# Side-chain substitutions in a minibinder against MraZ

The target was the transcriptional regulator MraZ.

Target sequence: MTINQDTFTGEFSFTIDAKGRVNIPAKFRQSLAPENDQTFVITRGMDPCIWVYPLTAWQIIEDDLKDLSAISGINRSFIRNTVRYASSVTFDKQGRIMLSTNLLEYSHLKKDALIIGMVNKIEIWDPSILAKVDQQNLKMDSSEYDELADKIIL

Starting binder: HLSSEERLRAALRADLIPMLKRFQKEEFQATIDEAEAGGGESAEETARELAELSGEFKDTLAQLRQ

A model of the two together, with the target as the first chain:
Amino acid sequence: MTINQDTFTGEFSFTIDAKGRVNIPAKFRQSLAPENDQTFVITRGMDPCIWVYPLTAWQIIEDDLKDLSAISGINRSFIRNTVRYASSVTFDKQGRIMLSTNLLEYSHLKKDALIIGMVNKIEIWDPSILAKVDQQNLKMDSSEYDELADKIIL
Amino acid sequence: HLSSEERLRAALRADLIPMLKRFQKEEFQATIDEAEAGGGESAEETARELAELSGEFKDTLAQLRQ
């Protein structure tokens, strides 16, 4: 494995077209190792964004999910929640991928998209949502977590 | 020091752990909301349900971290 394969860094700005397609930067497409067969898996991010994995990286996530005991209803619900919005996409001749309506709605993407390398994955953000989340993360402290914990522990 | 492969798997698990914690938070909140809406459920019953959920999530987290 070379040090640069399936590794993504940098920030790029593109527009989403009327069909919900967005360009993936040439730098990121060229970093995708051949065993991925030009395929990403897109899913909901932890924040209101889209997470984009190389196919082979997503398969590692799937292997970890398979190790969870299926007897547990919590495990089944967690697995379902994690994978239900995931889908494989290939980029077209112009280097674009199709974003599903569900992912566009979840991420609040409209016209402009920021495409950000996160080392082992790519994130796709609406610029205003990213700014809001970054500001909330700087302000988010133990108070929100403590409020939830107080409700649970009391 | 971890190998490159071990670092990749650890990084991908790092994405799953916050997802599990968000799912746990949502399930805990749903349990609290149900108790508040129900009006008759005692604080002891709610605490017992939350403790059971907490135990199940700890088991899942342990499985994920193996």

All structures and binding effects described here are model predictions, and experiments might show otherwise.

## Round 1: K25→E and F28→V

After K25→E and F28→V in its first helix, the binder was predicted to bind much as before, and the starting design was retained. Position 25 had no stable contact with either charge. Binder F28 had rested against target I152, which the smaller valine did not reach, suggesting that this hydrophobic contact was dispensable.

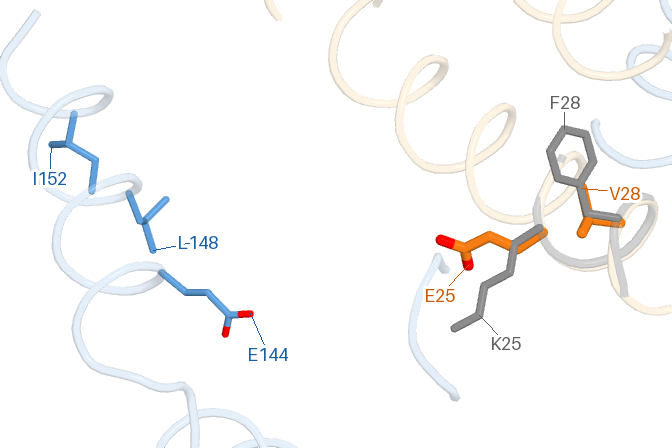
F28→V and K25→E with target E144, L148 and I152; old side chains are gray, new ones orange and target residues blue. The close-ups each come from a single predicted structure, whose polar contacts are dashed; only those that persist from model to model count as bonds in the text.

## Round 2: R13→E and M19→Q

The predicted verdict on R13→E and M19→Q was far worse binding. No reliable complex emerged, and both were discarded. Binder R13 had formed a salt bridge with target D64, which glutamate would tend to repel. Binder M19 had lain against target W51 and F78, aromatic surfaces poorly suited to a polar amide. Either substitution could have been responsible.

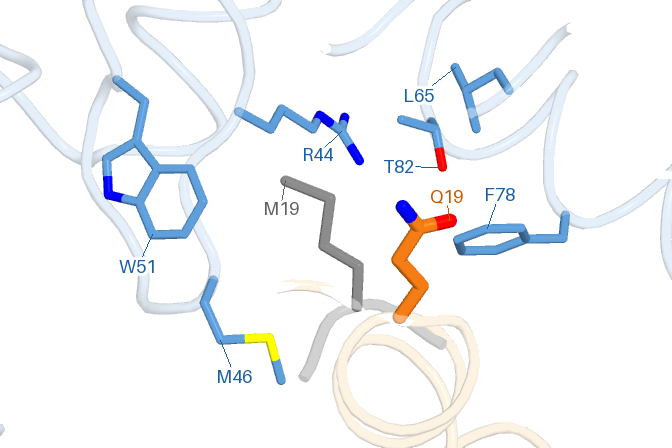
M19→Q, overlaid on the earlier design's pose, with target M46, W51 and F78.

## Round 3: R9→P and I32→N

Judged by the predictions, R9→P with I32→N was a large loss for binding. The pair yielded no dependable binding mode and was dropped. Binder R9 had touched target I60 and paired with target D64. Proline removed that charge and, lacking a backbone amide hydrogen, may have disrupted the first helix. Binder I32 had no lasting target contact, although a polar replacement could have disturbed the fold.

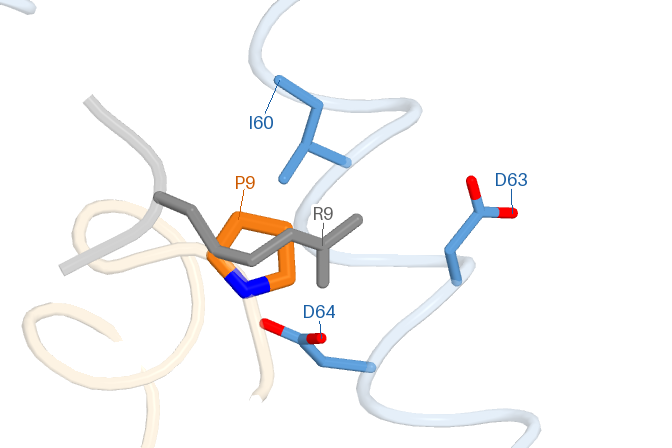
R9→P, overlaid on the earlier design's pose, with target I60, D63 and D64.

## Round 4: L16→V

The L16→V variant showed reduced predicted binding and was rejected. Leucine had fitted against target I61 and L65, whereas valine met target F78 instead. The binder shifted, gaining some hydrophobic contacts but losing hydrogen bonds to target Y106, N75 and the S69 backbone. The shorter, β-branched side chain probably could not fill the site in the original orientation.

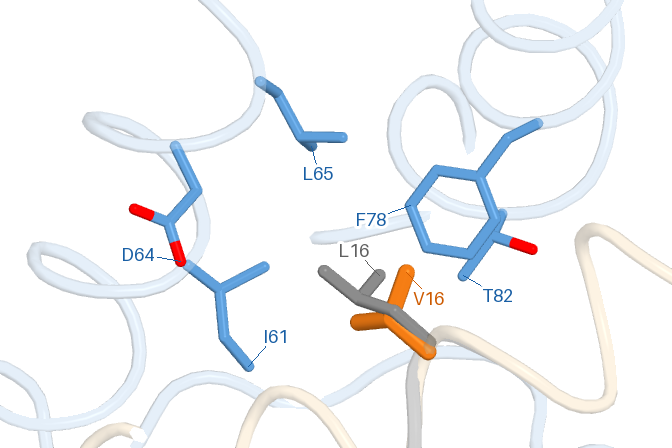
L16→V with target I61, L65 and F78.

## Round 5: F23→M and E27→Q

After F23→M and E27→Q, the binder was expected to bind more tightly, and this became the best design so far. Flexible methionine kept the ring's contacts with target S77 and F78 and also reached I74. Position 27 had no consistent partner before or after. Elsewhere, binder L64 gained target F78, while binder M19 lost it and binder R22 lost its hydrogen bond to target Y106. Neither substitution could be credited alone.

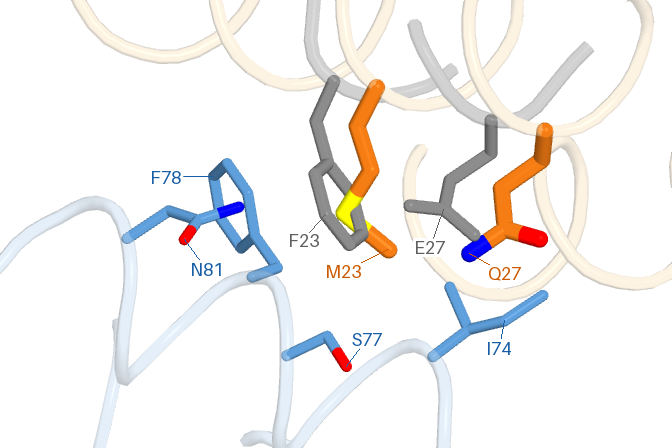
F23→M and E27→Q with target I74, S77, F78 and N81.

## Round 6: R48→E

The computed verdict on R48→E was steady binding, and it was not adopted. Neither side chain at this position in the second helix engaged the target, which probably explained why charge reversal was tolerated. Binder M19 lost contact with target W51 at no evident cost.

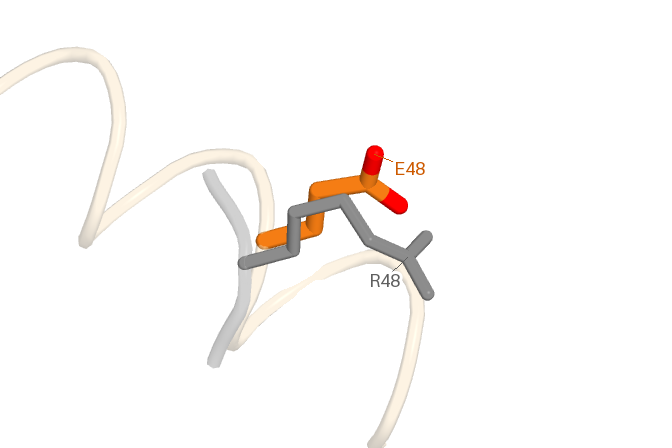
R48→E, with no target residue near enough to draw.

## Round 7: P18→G

In the model, P18→G was a gain for binding, and it joined the best design so far. Proline had leaned against target M46, which glycine only grazed. Nearby, binder L16 gained contacts with target D64, L65 and F78, while binder R13 lost some contact with D64. Although glycine is itself a poor helix former, removing a proline from within the first helix may have relieved a distortion and let L16 settle against the target.

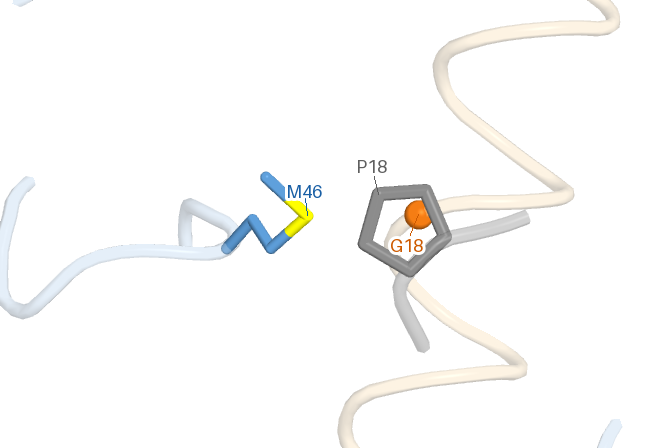
P18→G with target M46.

## Round 8: Q63→N and L64→Y

The variant carrying Q63→N and L64→Y showed weaker computed binding and was set aside. Binder Q63 had hydrogen-bonded to target N75 and the S69 backbone; asparagine, one methylene shorter, kept only a contact with target L68. At binder position 64, tyrosine also retained L68 but exchanged target F78 for contact with target D64, including a hydrogen bond to its backbone. That new bond apparently did not offset the combined losses.

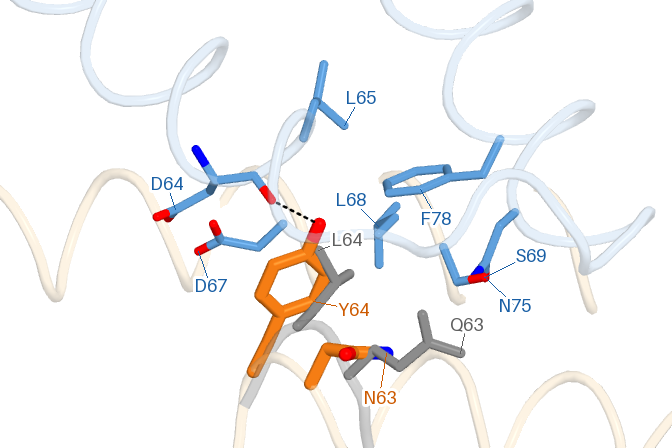
L64→Y and Q63→N with target D64, L68, S69, N75 and F78.

## Round 9: M23→F and E56→Q

After M23→F and E56→Q, tighter binding was predicted, and both entered the best design so far. The restored phenylalanine kept target S77 and F78 and traded I74 for N81. Position 56 lay against target I74 before and after, and a neutral amide may have suited that hydrophobic neighbor better than a carboxylate. Binder L64 also gained target D64, while binder L8 lost target I60.

Position 23 had now changed in both directions within improved designs, each time alongside a glutamate-to-glutamine substitution. Removing negative charge may have helped, but neither round isolated that effect.

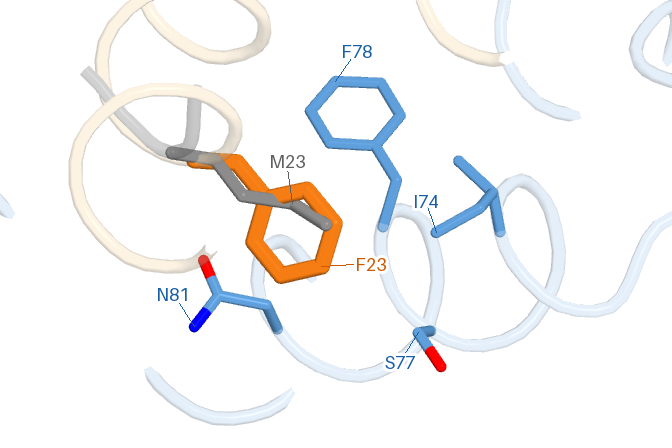
M23→F with target I74, S77, F78 and N81.

## Round 10: A11→S and Q63→E

For A11→S with Q63→E, the predicted verdict was little change, and neither was kept. Binder A11 had only brushed target N120, and serine added a hydrogen bond to it. Glutamate at 63 preserved the contact with target L68 and the hydrogen bonds to S69 and N75, presumably because it matched glutamine's reach and could accept bonds from the same donors.

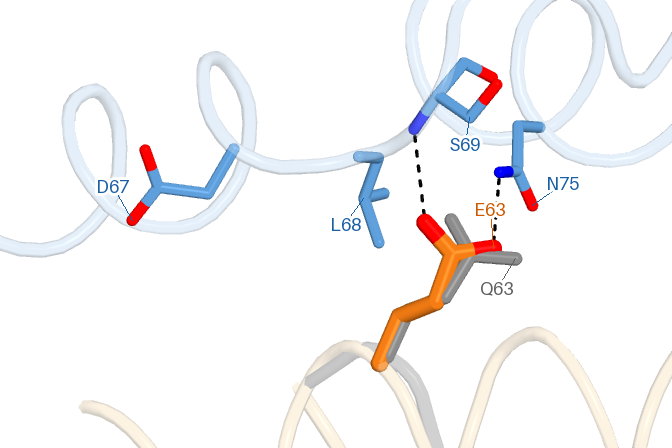
Q63→E with target L68, S69 and N75.

## Round 11: R22→Q

By prediction, R22→Q was a non-event for binding, so arginine stayed. It had touched target R44 and M46 and hydrogen-bonded to Y106 and the G45 backbone, while glutamine made no stable contact. However, arginine had also placed its positive charge beside that of target R44. Relief of this repulsion may have balanced the lost interactions.

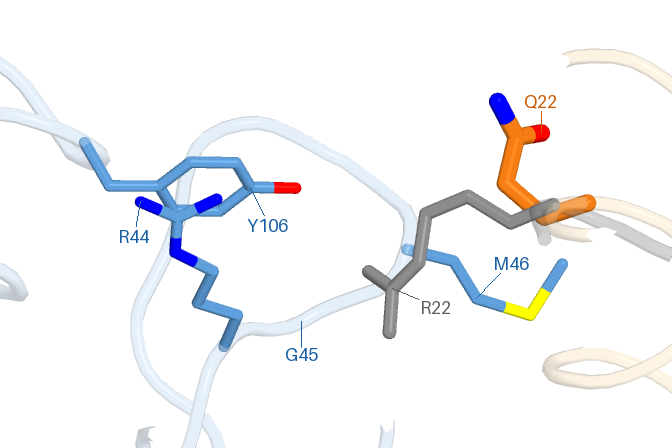
R22→Q with target R44, G45, M46 and Y106.

## Round 12: Q63→E

The Q63→E variant showed essentially unchanged predicted binding and was not carried forward. Glutamate again reproduced glutamine's interactions with target L68, S69 and N75, though binder L16 lost contact with target D64. Length and hydrogen bonding appeared to matter more here than charge. The result also implied that the serine bond in round 10 had added little.

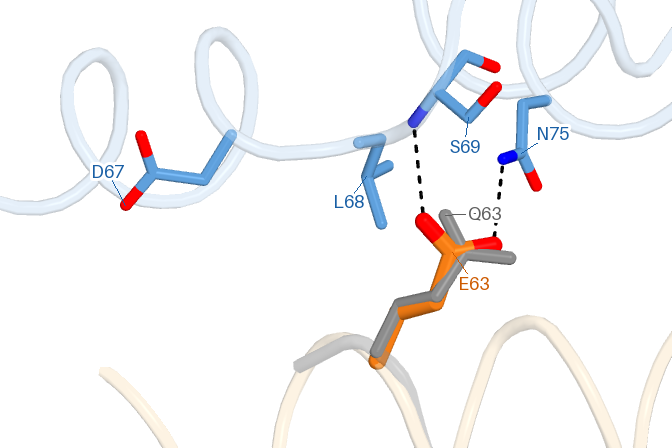
Q63→E with target D67, L68, S69 and N75.

## Round 13: R22→Q and Q63→E

After R22→Q and Q63→E together, the binder was expected to bind about as before, and the best design so far stood. Position 22 again gave up its contacts around target R44, while position 63 held its bonds to target S69 and N75. Substitutions tolerated separately, on different helices, were also tolerated in combination.

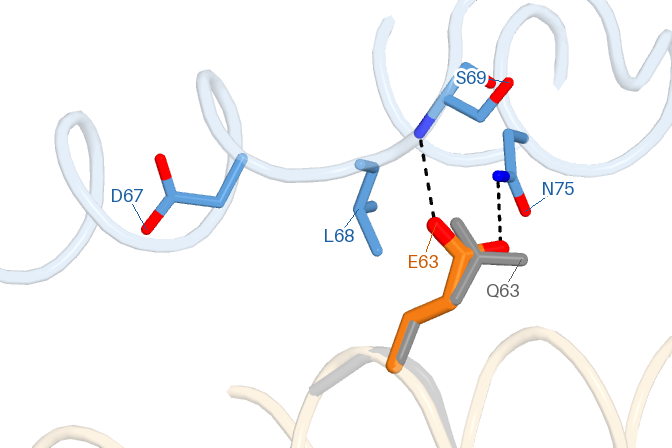
Q63→E with target L68, S69 and N75.

## Round 14: L20→A and D59→S

The modelled verdict on L20→A with D59→S was steady binding, and the pair was not retained. Alanine still touched target F78, suggesting that leucine's full bulk was unnecessary at position 20. Binder position 59 had no regular partner as either residue. Contacts from binder R22 to target M46 and from binder L64 to target D64 lapsed without apparent penalty.

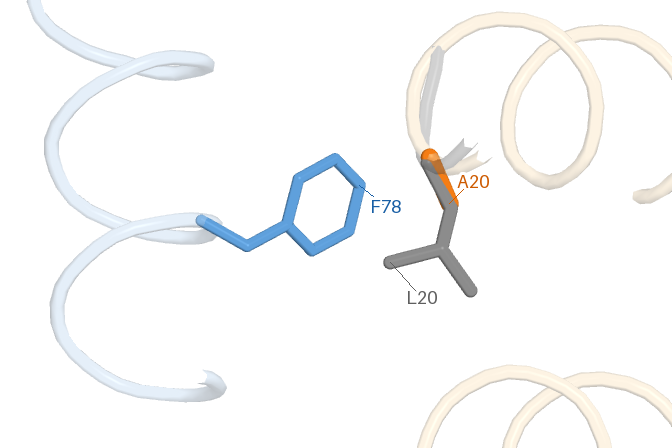
L20→A with target F78.

## Round 15: L16→M and T60→I

In the predictions, L16→M with T60→I was a loss for binding, and both were rejected. Methionine kept target I61, D64 and L65 but lost F78, as did binder M19. Isoleucine reached target I74 and F78 but gave up threonine's contact with L68 and, lacking a hydroxyl, its hydrogen bond to N75. Contacts around binder R22 also rearranged. Poorer fit at 16, the missing bond at 60, or both could have explained the decline.

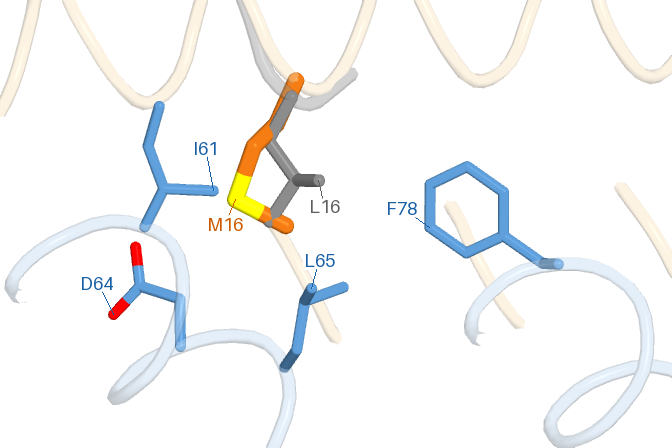
L16→M with target I61, D64, L65 and F78.

## Round 16: M19→G and Q56→E

The variant with M19→G and Q56→E showed reduced predicted binding and was discarded. Binder M19 had spanned target M46, W51, Y53 and F78, whereas glycine merely skimmed M46 and F78, probably leaving hydrophobic surface uncovered. Position 56 still touched target I74 but regained its negative charge, which may also have contributed.

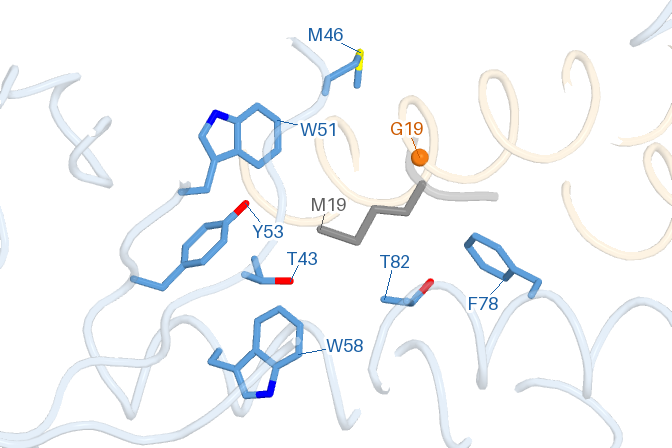
M19→G with target M46, W51, Y53 and F78.

## The final design

The best design overall came from round 9 and differed from the start by P18→G, E27→Q and E56→Q. Its predicted binding was far better than that of the starting binder, and its interface was modelled with confidence.

Final binder: HLSSEERLRAALRADLIGMLKRFQKEQFQATIDEAEAGGGESAEETARELAELSGQFKDTLAQLRQ

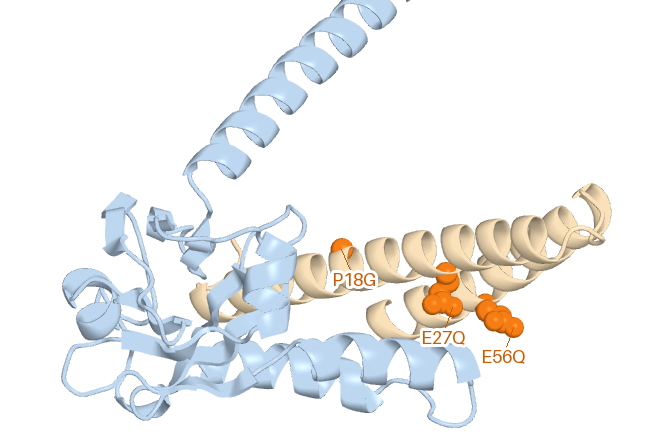
The final complex, with the target pale blue, the binder pale orange and side chains that differ from the start as orange spheres.

## What the predictions favored against MraZ

The predictions favored a hydrophobic face on the binder's first helix, with L12, L16, M19 and F23 covering the target surface around W51, Y53, I61, L65 and F78. Leucine suited position 16 better than valine did, and both variants that removed M19 fared worse, though each carried another substitution. Position 23 accepted phenylalanine or methionine, and position 20 tolerated alanine.

Polar interactions bordered this face. Binder R13 paired with target D64 and binder E26 with target R44, while binder D15 engaged target Y53 and K121; D15 and E26 were never varied. On the second helix, the favored arrangement placed Q56 and F57 against target I74, L64 against target L68, a hydroxyl at 60 beside target N75, and glutamine or glutamate at 63 within reach of target S69 and N75.

The predictions argued against proline within the first helix and a shortened side chain at 16. Less certainly, because the substitutions came in pairs, they disfavored an acid at 13, a polar residue or glycine at 19, and loss of the hydrogen bonds at 60 and 63. Additional hydrogen bonds from positions 11 and 22 brought no clear predicted benefit.